A glutamine on one of the target's helices reaches toward a nanobody's first loop, offering an amide that can both give and take hydrogen bonds. That is our landmark today. The target is a YolD-like family protein from Paenibacillus sp. J31TS4. Every structure and binding effect I describe is computed, and none is measured.

Here is the target: MMLPEHVAEIRRHRAELEKKERPTLDEQQVSLISEAIQASLIDGTDITIKVFDMFEDRYITGRVERVDQQLRQIKLAYDGDYEWIKLSDMIGVVE

And here is our starting nanobody, numbered straight along the chain: QVQLVESGGGLVQAGDSLRLACAASGITSSINAMGWFRQAPGKEREYIARILVIMGDTYYADSVKGRYTISRDNAKNTAYLQMNSLKPEDTANYYCAAALRAAAVWVPGGPDYWGQGTQVTVSS

Backbone model:
Amino acid sequence: MMLPEHVAEIRRHRAELEKKERPTLDEQQVSLISEAIQASLIDGTDITIKVFDMFEDRYITGRVERVDQQLRQIKLAYDGDYEWIKLSDMIGVVE
Amino acid sequence: QVQLVESGGGLVQAGDSLRLACAASGITSSINAMGWFRQAPGKEREYIARILVIMGDTYYADSVKGRYTISRDNAKNTAYLQMNSLKPEDTANYYCAAALRAAAVWVPGGPDYWGQGTQVTVSS
């Protein structure tokens, strides 16, 4: 019979092995993200951002309400809620 | 409409450092990229570096990679070019440029706005 701490260690090790690495974006991809953020900020239109996660990427739709250049993040607003998204986690946009 | 004003040029000795500034004014929210070109006497205008306004990513020409650093102060709408380990061949008129599109191609015909230039002279 395996001890609980042994089971937890095996699960932690498997999760570590399944981690994805952050993709490297080329200049065109970065430029497209930059333009989409600016357009949403100015025009108030929704955009969908592909957000990196080491296990499973997410798609978040909303309007860019603010760009915080010092903290390098954006405030994405949607139906009565919002989320701050780090620029370093943005790996794509969908129009 | 956007105006760009460069400053910080001058005469320095080889090995010195110099920091250029480019202040943007006017409808600056329309700018997606800022950058620098230079032109030595008798030569074509040469791309040096650019920075994306929103994403903050930086790109450099091979001729200056490792010696120059571009940065931006968003509150002041000002881009900076830090030039280290200067050589006599870096002598040129340095021009600030800005583009409406982040995807603009950085060749002399690509940027939408230009400054008047600031002279950098590096003596041996």
């Amino acid at each position: 019979m395996m001890l609980p701490e042994h089971v937890a260690e095996i699960r932690r090790h498997r999760a570590e092995l399944e981690k994805k690495e952050r993709p490297t974006l080329d200049e065109q991809q970065v430029s497209l993200i930059s333009e989409a953020i600016q357009a949403s900020l100015i025009d108030g239109t929704d955009i969908t951002i592909k957000v990196f996660d080491m296990f499973e990427d997410r798609y978040i739709t909303g309007r860019v309400e603010r760009v915080d250049q010092q903290l390098r993040q954006i405030k994405l607003a949607y139906d009565g809620d919002y989320e701050w998204i780090k620029l370093s986690d943005m790996i794509g946009v969908v129009e | 409409q956007v105006q760009l004003v460069e400053s910080g040029g001058g005469l320095v000795q080889a090995g010195d450092s110099l920091r250029l500034a480019c202040a943007a004014s006017g409808i600056t929210s329309s700018i997606n990229a800022m950058g620098w070109f230079r032109q030595a006497p008798g030569k074509e205008r040469e791309y040096i570096a650019r920075i994306l306004v929103i994403m903050g990513d930086t790109y450099y020409a091979d001729s200056v990679k490792g010696r120059y650093t571009i940065s931006r102060d968003n509150a002041k709408n000002t881009a900076y070019l830090q030039m280290n380990s200067l050589k006599p061949e870096d002598t040129a008129n340095y021009y600030c440029a800005a583009a409406l599109r982040a995807a603009a191609v950085w060749v002399p015909g690509g940027p939408d706005y230009w400054g008047q230039g600031t002279q950098v002279t590096v003596s041996s």

The glutamine is Gln38, held by the binder's CDR1. CDR2 lies across the target's Val30, Ile33, Ser34 and Ile37, while CDR3 meets its Ser31 and Glu35. Each step makes one mutation in the incumbent, the best binder so far, and is judged against it.

## Step 1: I54L

We begin in CDR2 with I54L, which is predicted to bind far more weakly. The binder's Ile54 rests against the target's Ser34 and Ile37. Leucine keeps Ile37, trades Ser34 for Gln38 and adds a backbone hydrogen bond to Gln69, while the binder's Asn74 stops leaning on Gln69. The two side chains are equally large, so I suspect shape.

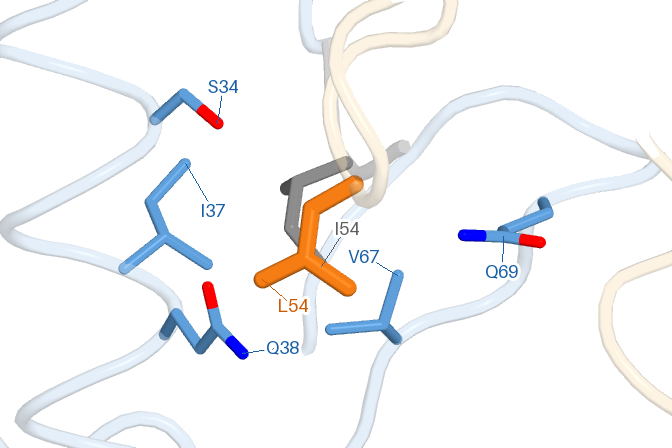
I54L beside the target's Ser34, Ile37 and Gln38, with the old side chain gray, the new one orange and target residues blue. Each close-up shows one of several predicted models, with close polar atoms joined by dashes; only those that persist from model to model count as bonds in the text.

## Step 2: I54N

I54N is strongly disfavored by the calculation. Asparagine finds no lasting partner, the nanobody shifts, and hydrogen bonds to the target's Gln38 and Gln69 disappear. A polar amide is probably a poor substitute for hydrocarbon beside the target's Ile37.

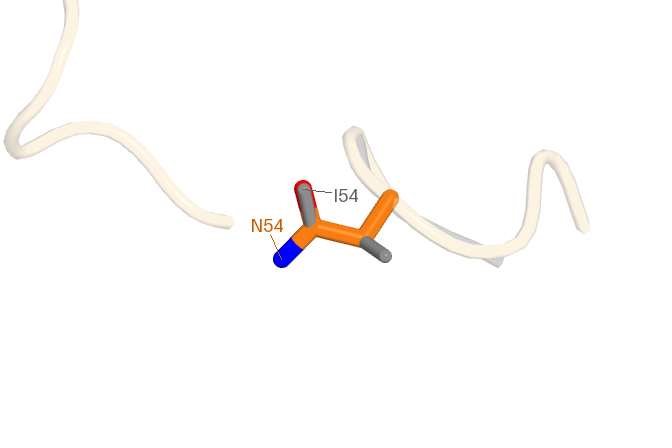
I54N, with the old binder laid onto the new pose and no target residue near enough to draw.

## Step 3: N32D

In CDR1, N32D is predicted to bind about as well as the incumbent. The binder's Asn32 hydrogen-bonds to the target's Gln38; aspartate still lies against Gln38 but bonds to Ser34. Elsewhere, the binder's Ser30 gains a backbone bond to Gln38 and its Ala102 lets go of Glu35. These trades may cancel, and we keep asparagine.

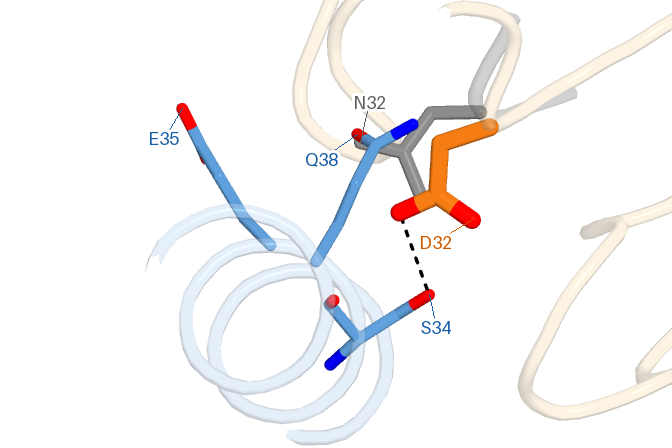
N32D with the target's Ser34, Glu35 and Gln38.

## Step 4: Y59Q

Back in CDR2, Y59Q is expected to hurt. The binder's tyrosine lies against the target's Glu27, and glutamine replaces that contact with a hydrogen bond. An exposed hydrogen bond competes with water, so it may not repay the loss of a broad ring.

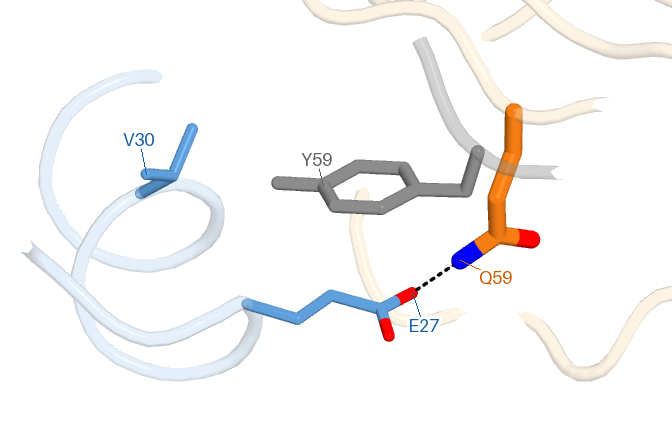
Y59Q with the target's Glu27 and Val30.

## Step 5: A102K

Now to CDR3, where A102K is predicted to bind more tightly. Alanine sits against the target's Ser31 and Glu35 and bonds to both through its backbone, whereas lysine only grazes Glu35. The binder's Arg50 gains a hydrogen bond to Ser31 and its Ile54 reaches Gln38. In CDR1, bonds to Gln38 pass from Ser29, Ile31 and Asn32 to Ser30.

Lysine's own contacts don't explain the gain, though a positive charge may suit this acidic surface. This is our new incumbent.

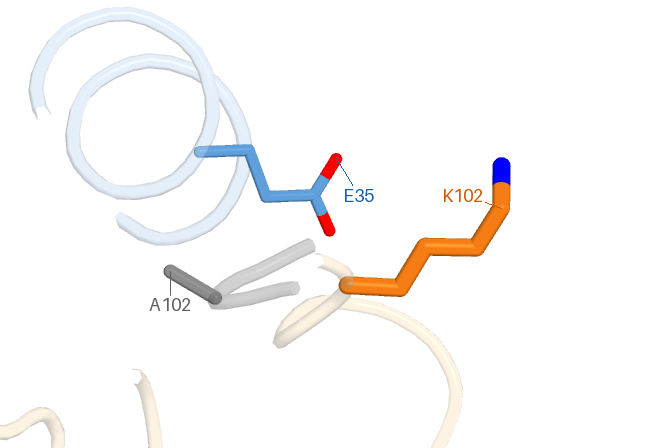
A102K near the target's Glu35, with the old binder laid onto the new pose.

## Step 6: S29Q

With S29Q in CDR1, the calculation sees essentially no change. Serine and glutamine alike only brush the target's Gln38, so the longer side chain seems to find nothing to use. Serine stays.

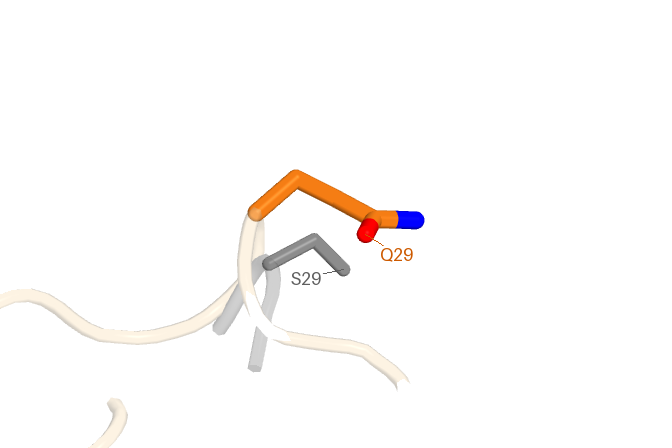
S29Q, with no target residue close enough to draw.

## Step 7: N32R

N32R is far less likely to bind, by the model. In the incumbent, the binder's Asn32 bonds to the target's Ser34 and nestles against Gln38. With arginine, no reliable arrangement of the complex emerges. Since aspartate is tolerated, my inference is that this spot needs a short side chain.

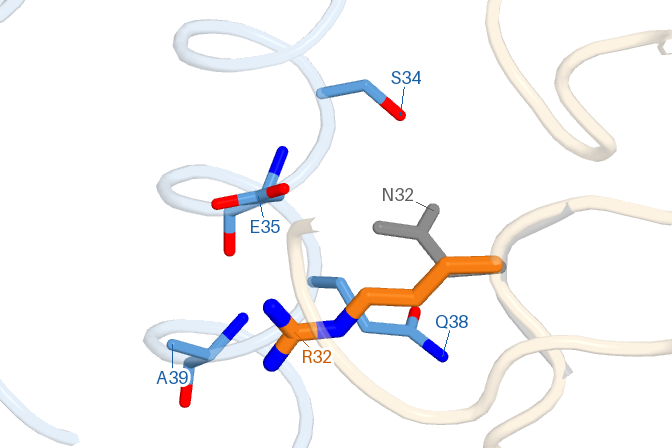
N32R laid onto the earlier design's pose, with the target's Ser34, Glu35, Gln38 and Ala39.

## Step 8: Y59K

Y59K is predicted to bind much worse. Lysine keeps tyrosine's contact with the target's Glu27 and adds a salt bridge, and CDR1 regains backbone bonds to Gln38. But the binder's Arg50 loses its close fit against Glu27 and its bond to Ser31. Perhaps the two positive charges compete. Like glutamine, lysine offers a polar interaction at the cost of the ring, which seems to matter more.

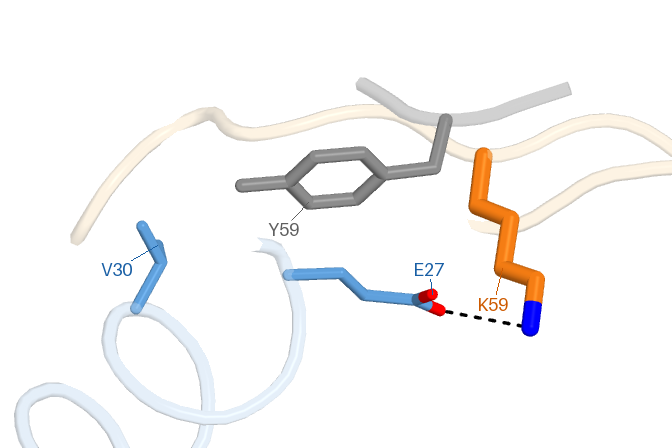
Y59K with the target's Glu27 and Val30.

## Step 9: K102H

The calculation disfavors K102H. Histidine skims the target's Gln28 and Glu35, hardly more engaged than lysine. CDR1 rearranges its contacts with Gln38, and the binder's Arg101 loses a salt bridge to the target's Asp43. Histidine, like alanine, is mostly uncharged, which fits the idea that lysine's charge is useful.

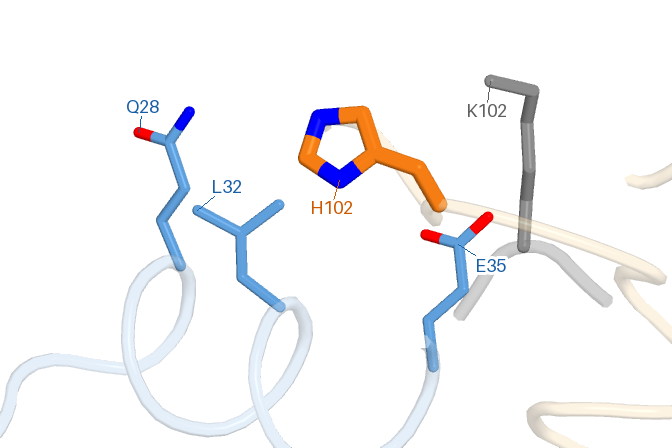
K102H with the target's Gln28, Leu32 and Glu35.

## Step 10: I54L

We revisit I54L, now with Lys102 in the binder, and it is expected to hurt badly. Isoleucine here touches the target's Ile37, Gln38 and Val67; leucine keeps the first two but misses Val67. That is a small difference for so large a penalty, but it again suggests that the position of the branch matters.

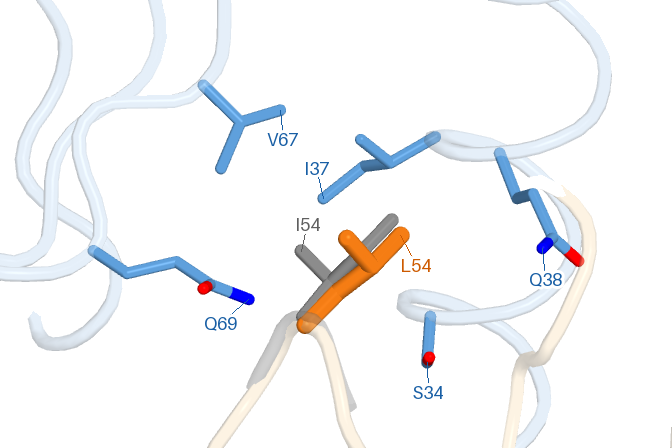
I54L with the target's Ile37, Gln38 and Val67.

## Step 11: I54S

For I54S, the prediction is much weaker binding. The model cannot place this variant with confidence, so we have no new contacts to read. Serine is small and polar, and presumably cannot cover the target's Ile37 and Val67 as isoleucine does.

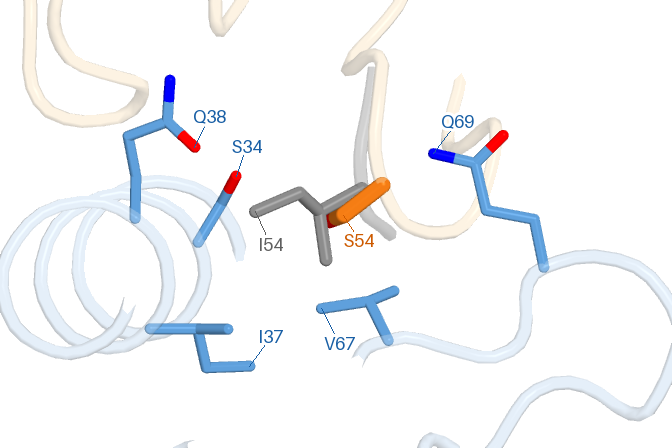
I54S laid onto the earlier design's pose, with the target's Ile37, Gln38 and Val67.

## Step 12: L52I

Nearby in CDR2, L52I is predicted to bind worse. Both side chains touch the target's Val30. CDR1 gains backbone bonds to Gln38, but the binder's Arg50 loosens against Glu27 and Ser31, and its Arg101 loses the bridge to Asp43. Branching closer to the backbone may nudge the whole interface.

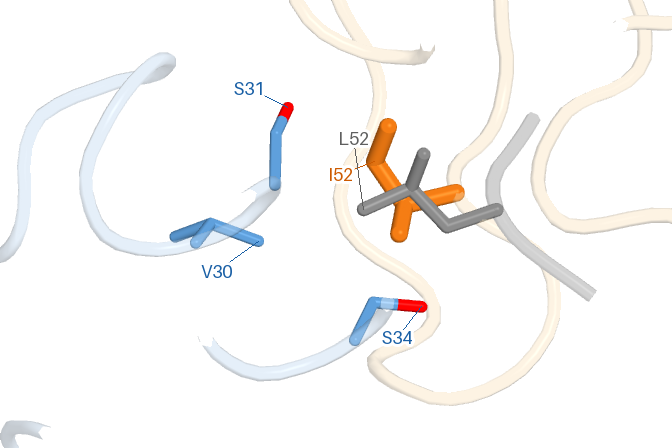
L52I with the target's Val30, Ser31 and Ser34.

## Step 13: M55F

M55F, also in CDR2, is heavily disfavored by the calculation. The binder's methionine fits against the target's Val30, Ile33 and Ser34, with a backbone bond to Arg72. Phenylalanine yields no trustworthy complex. A rigid ring probably cannot follow the contour that a flexible chain can.

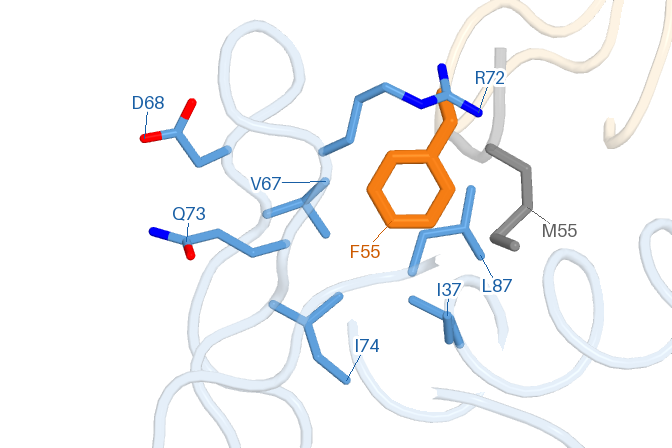
M55F laid onto the earlier design's pose, with target residues including Ile37, Val67, Arg72 and Leu87.

## Step 14: S30E

In CDR1, S30E is expected to help. Glutamate keeps serine's backbone bond to the target's Gln38 and also reaches Ile42. The binder's Ser29 and Ile31 regain their backbone bonds to Gln38, and its Asn32 settles against Ser34. No salt bridge appears, so the benefit may come from glutamate's length and a better seated loop. It joins Lys102 in the incumbent.

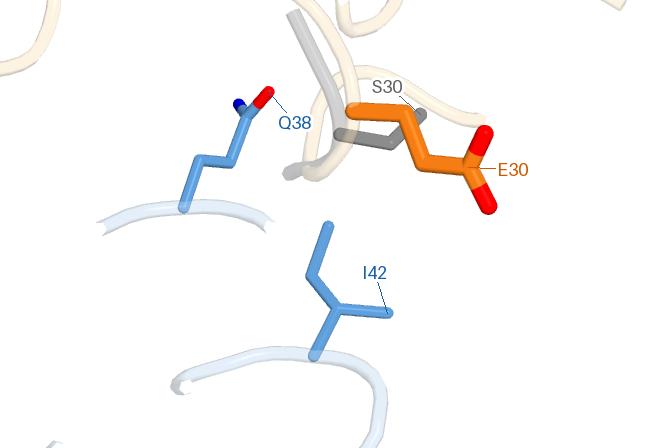
S30E with the target's Gln38 and Ile42.

## Step 15: I31N

Next door, I31N makes the nanobody much less likely to bind, by the model. The backbone bond to the target's Gln38 survives. However, the binder's Asn32 loses its bond to the Ser34 backbone, its Ile54 leaves Ser34, and its Arg101 leaves Ile42. Isoleucine may be bracing the loops from within.

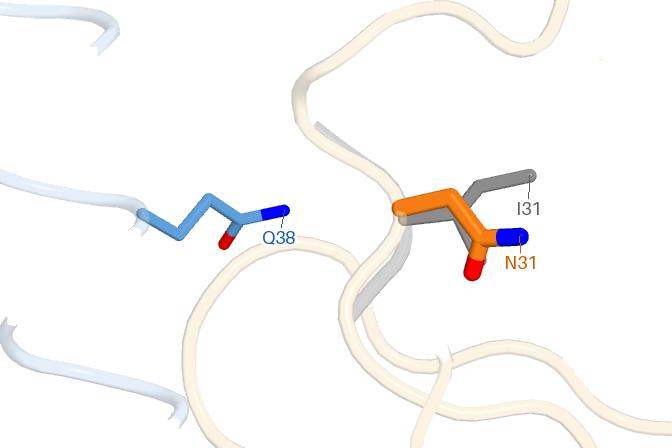
I31N with the target's Gln38.

## Step 16: I54V

I54V is predicted to bind more weakly. Valine touches the same target residues as isoleucine now does: Ser34, Ile37 and Gln38. The penalty is milder than for leucine, asparagine or serine, plausibly because valine keeps the early branch while filling less space.

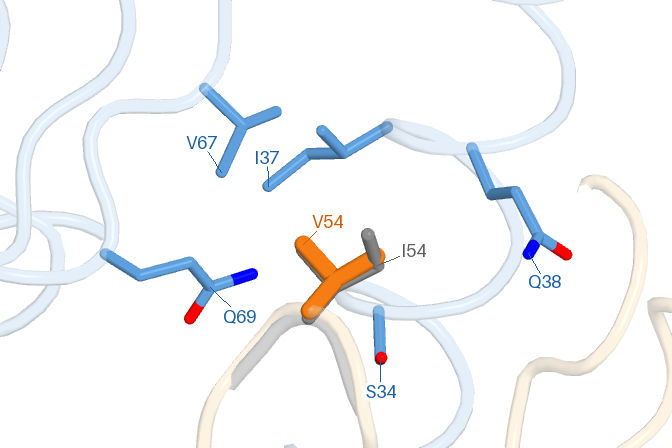
I54V with the target's Ser34, Ile37 and Gln38.

## What this target wants

Our best design carries A102K and S30E. It is predicted to bind far better than the starting nanobody, with a confidently modelled interface.

Here is its sequence: QVQLVESGGGLVQAGDSLRLACAASGITSEINAMGWFRQAPGKEREYIARILVIMGDTYYADSVKGRYTISRDNAKNTAYLQMNSLKPEDTANYYCAAALRKAAVWVPGGPDYWGQGTQVTVSS

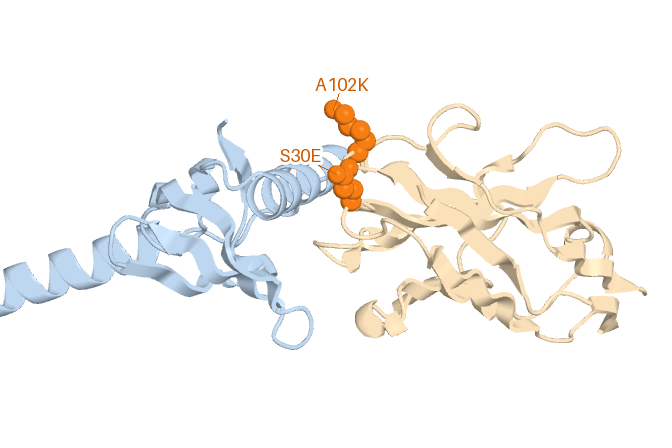
The final complex, with the target pale blue, the binder pale orange and the mutated side chains as orange spheres.

So what do the predictions favor? Over the target's Val30, Ile33, Ser34 and Ile37, they favor precisely shaped hydrophobic side chains: the binder's Leu52, Ile54 and Met55. Around the target's Gln38, they favor backbone hydrogen bonds from CDR1, with Glu30 reaching the target's Ile42, Ile31 retained, and a short polar residue at position 32.

At the target's Glu27, they favor the binder's Tyr59 ring alongside its Arg50 salt bridge. In CDR3, Arg101 pairs with the target's Asp43, Ala103 bonds through its backbone to Ser31 and Glu35, and lysine is preferred at position 102 despite little direct contact.

They argue against polar residues at binder positions 31 and 54, against arginine at 32 or phenylalanine at 55, and against trading Tyr59 for a hydrogen bond or salt bridge. On this surface, even exchanging leucine and isoleucine is expected to cost you.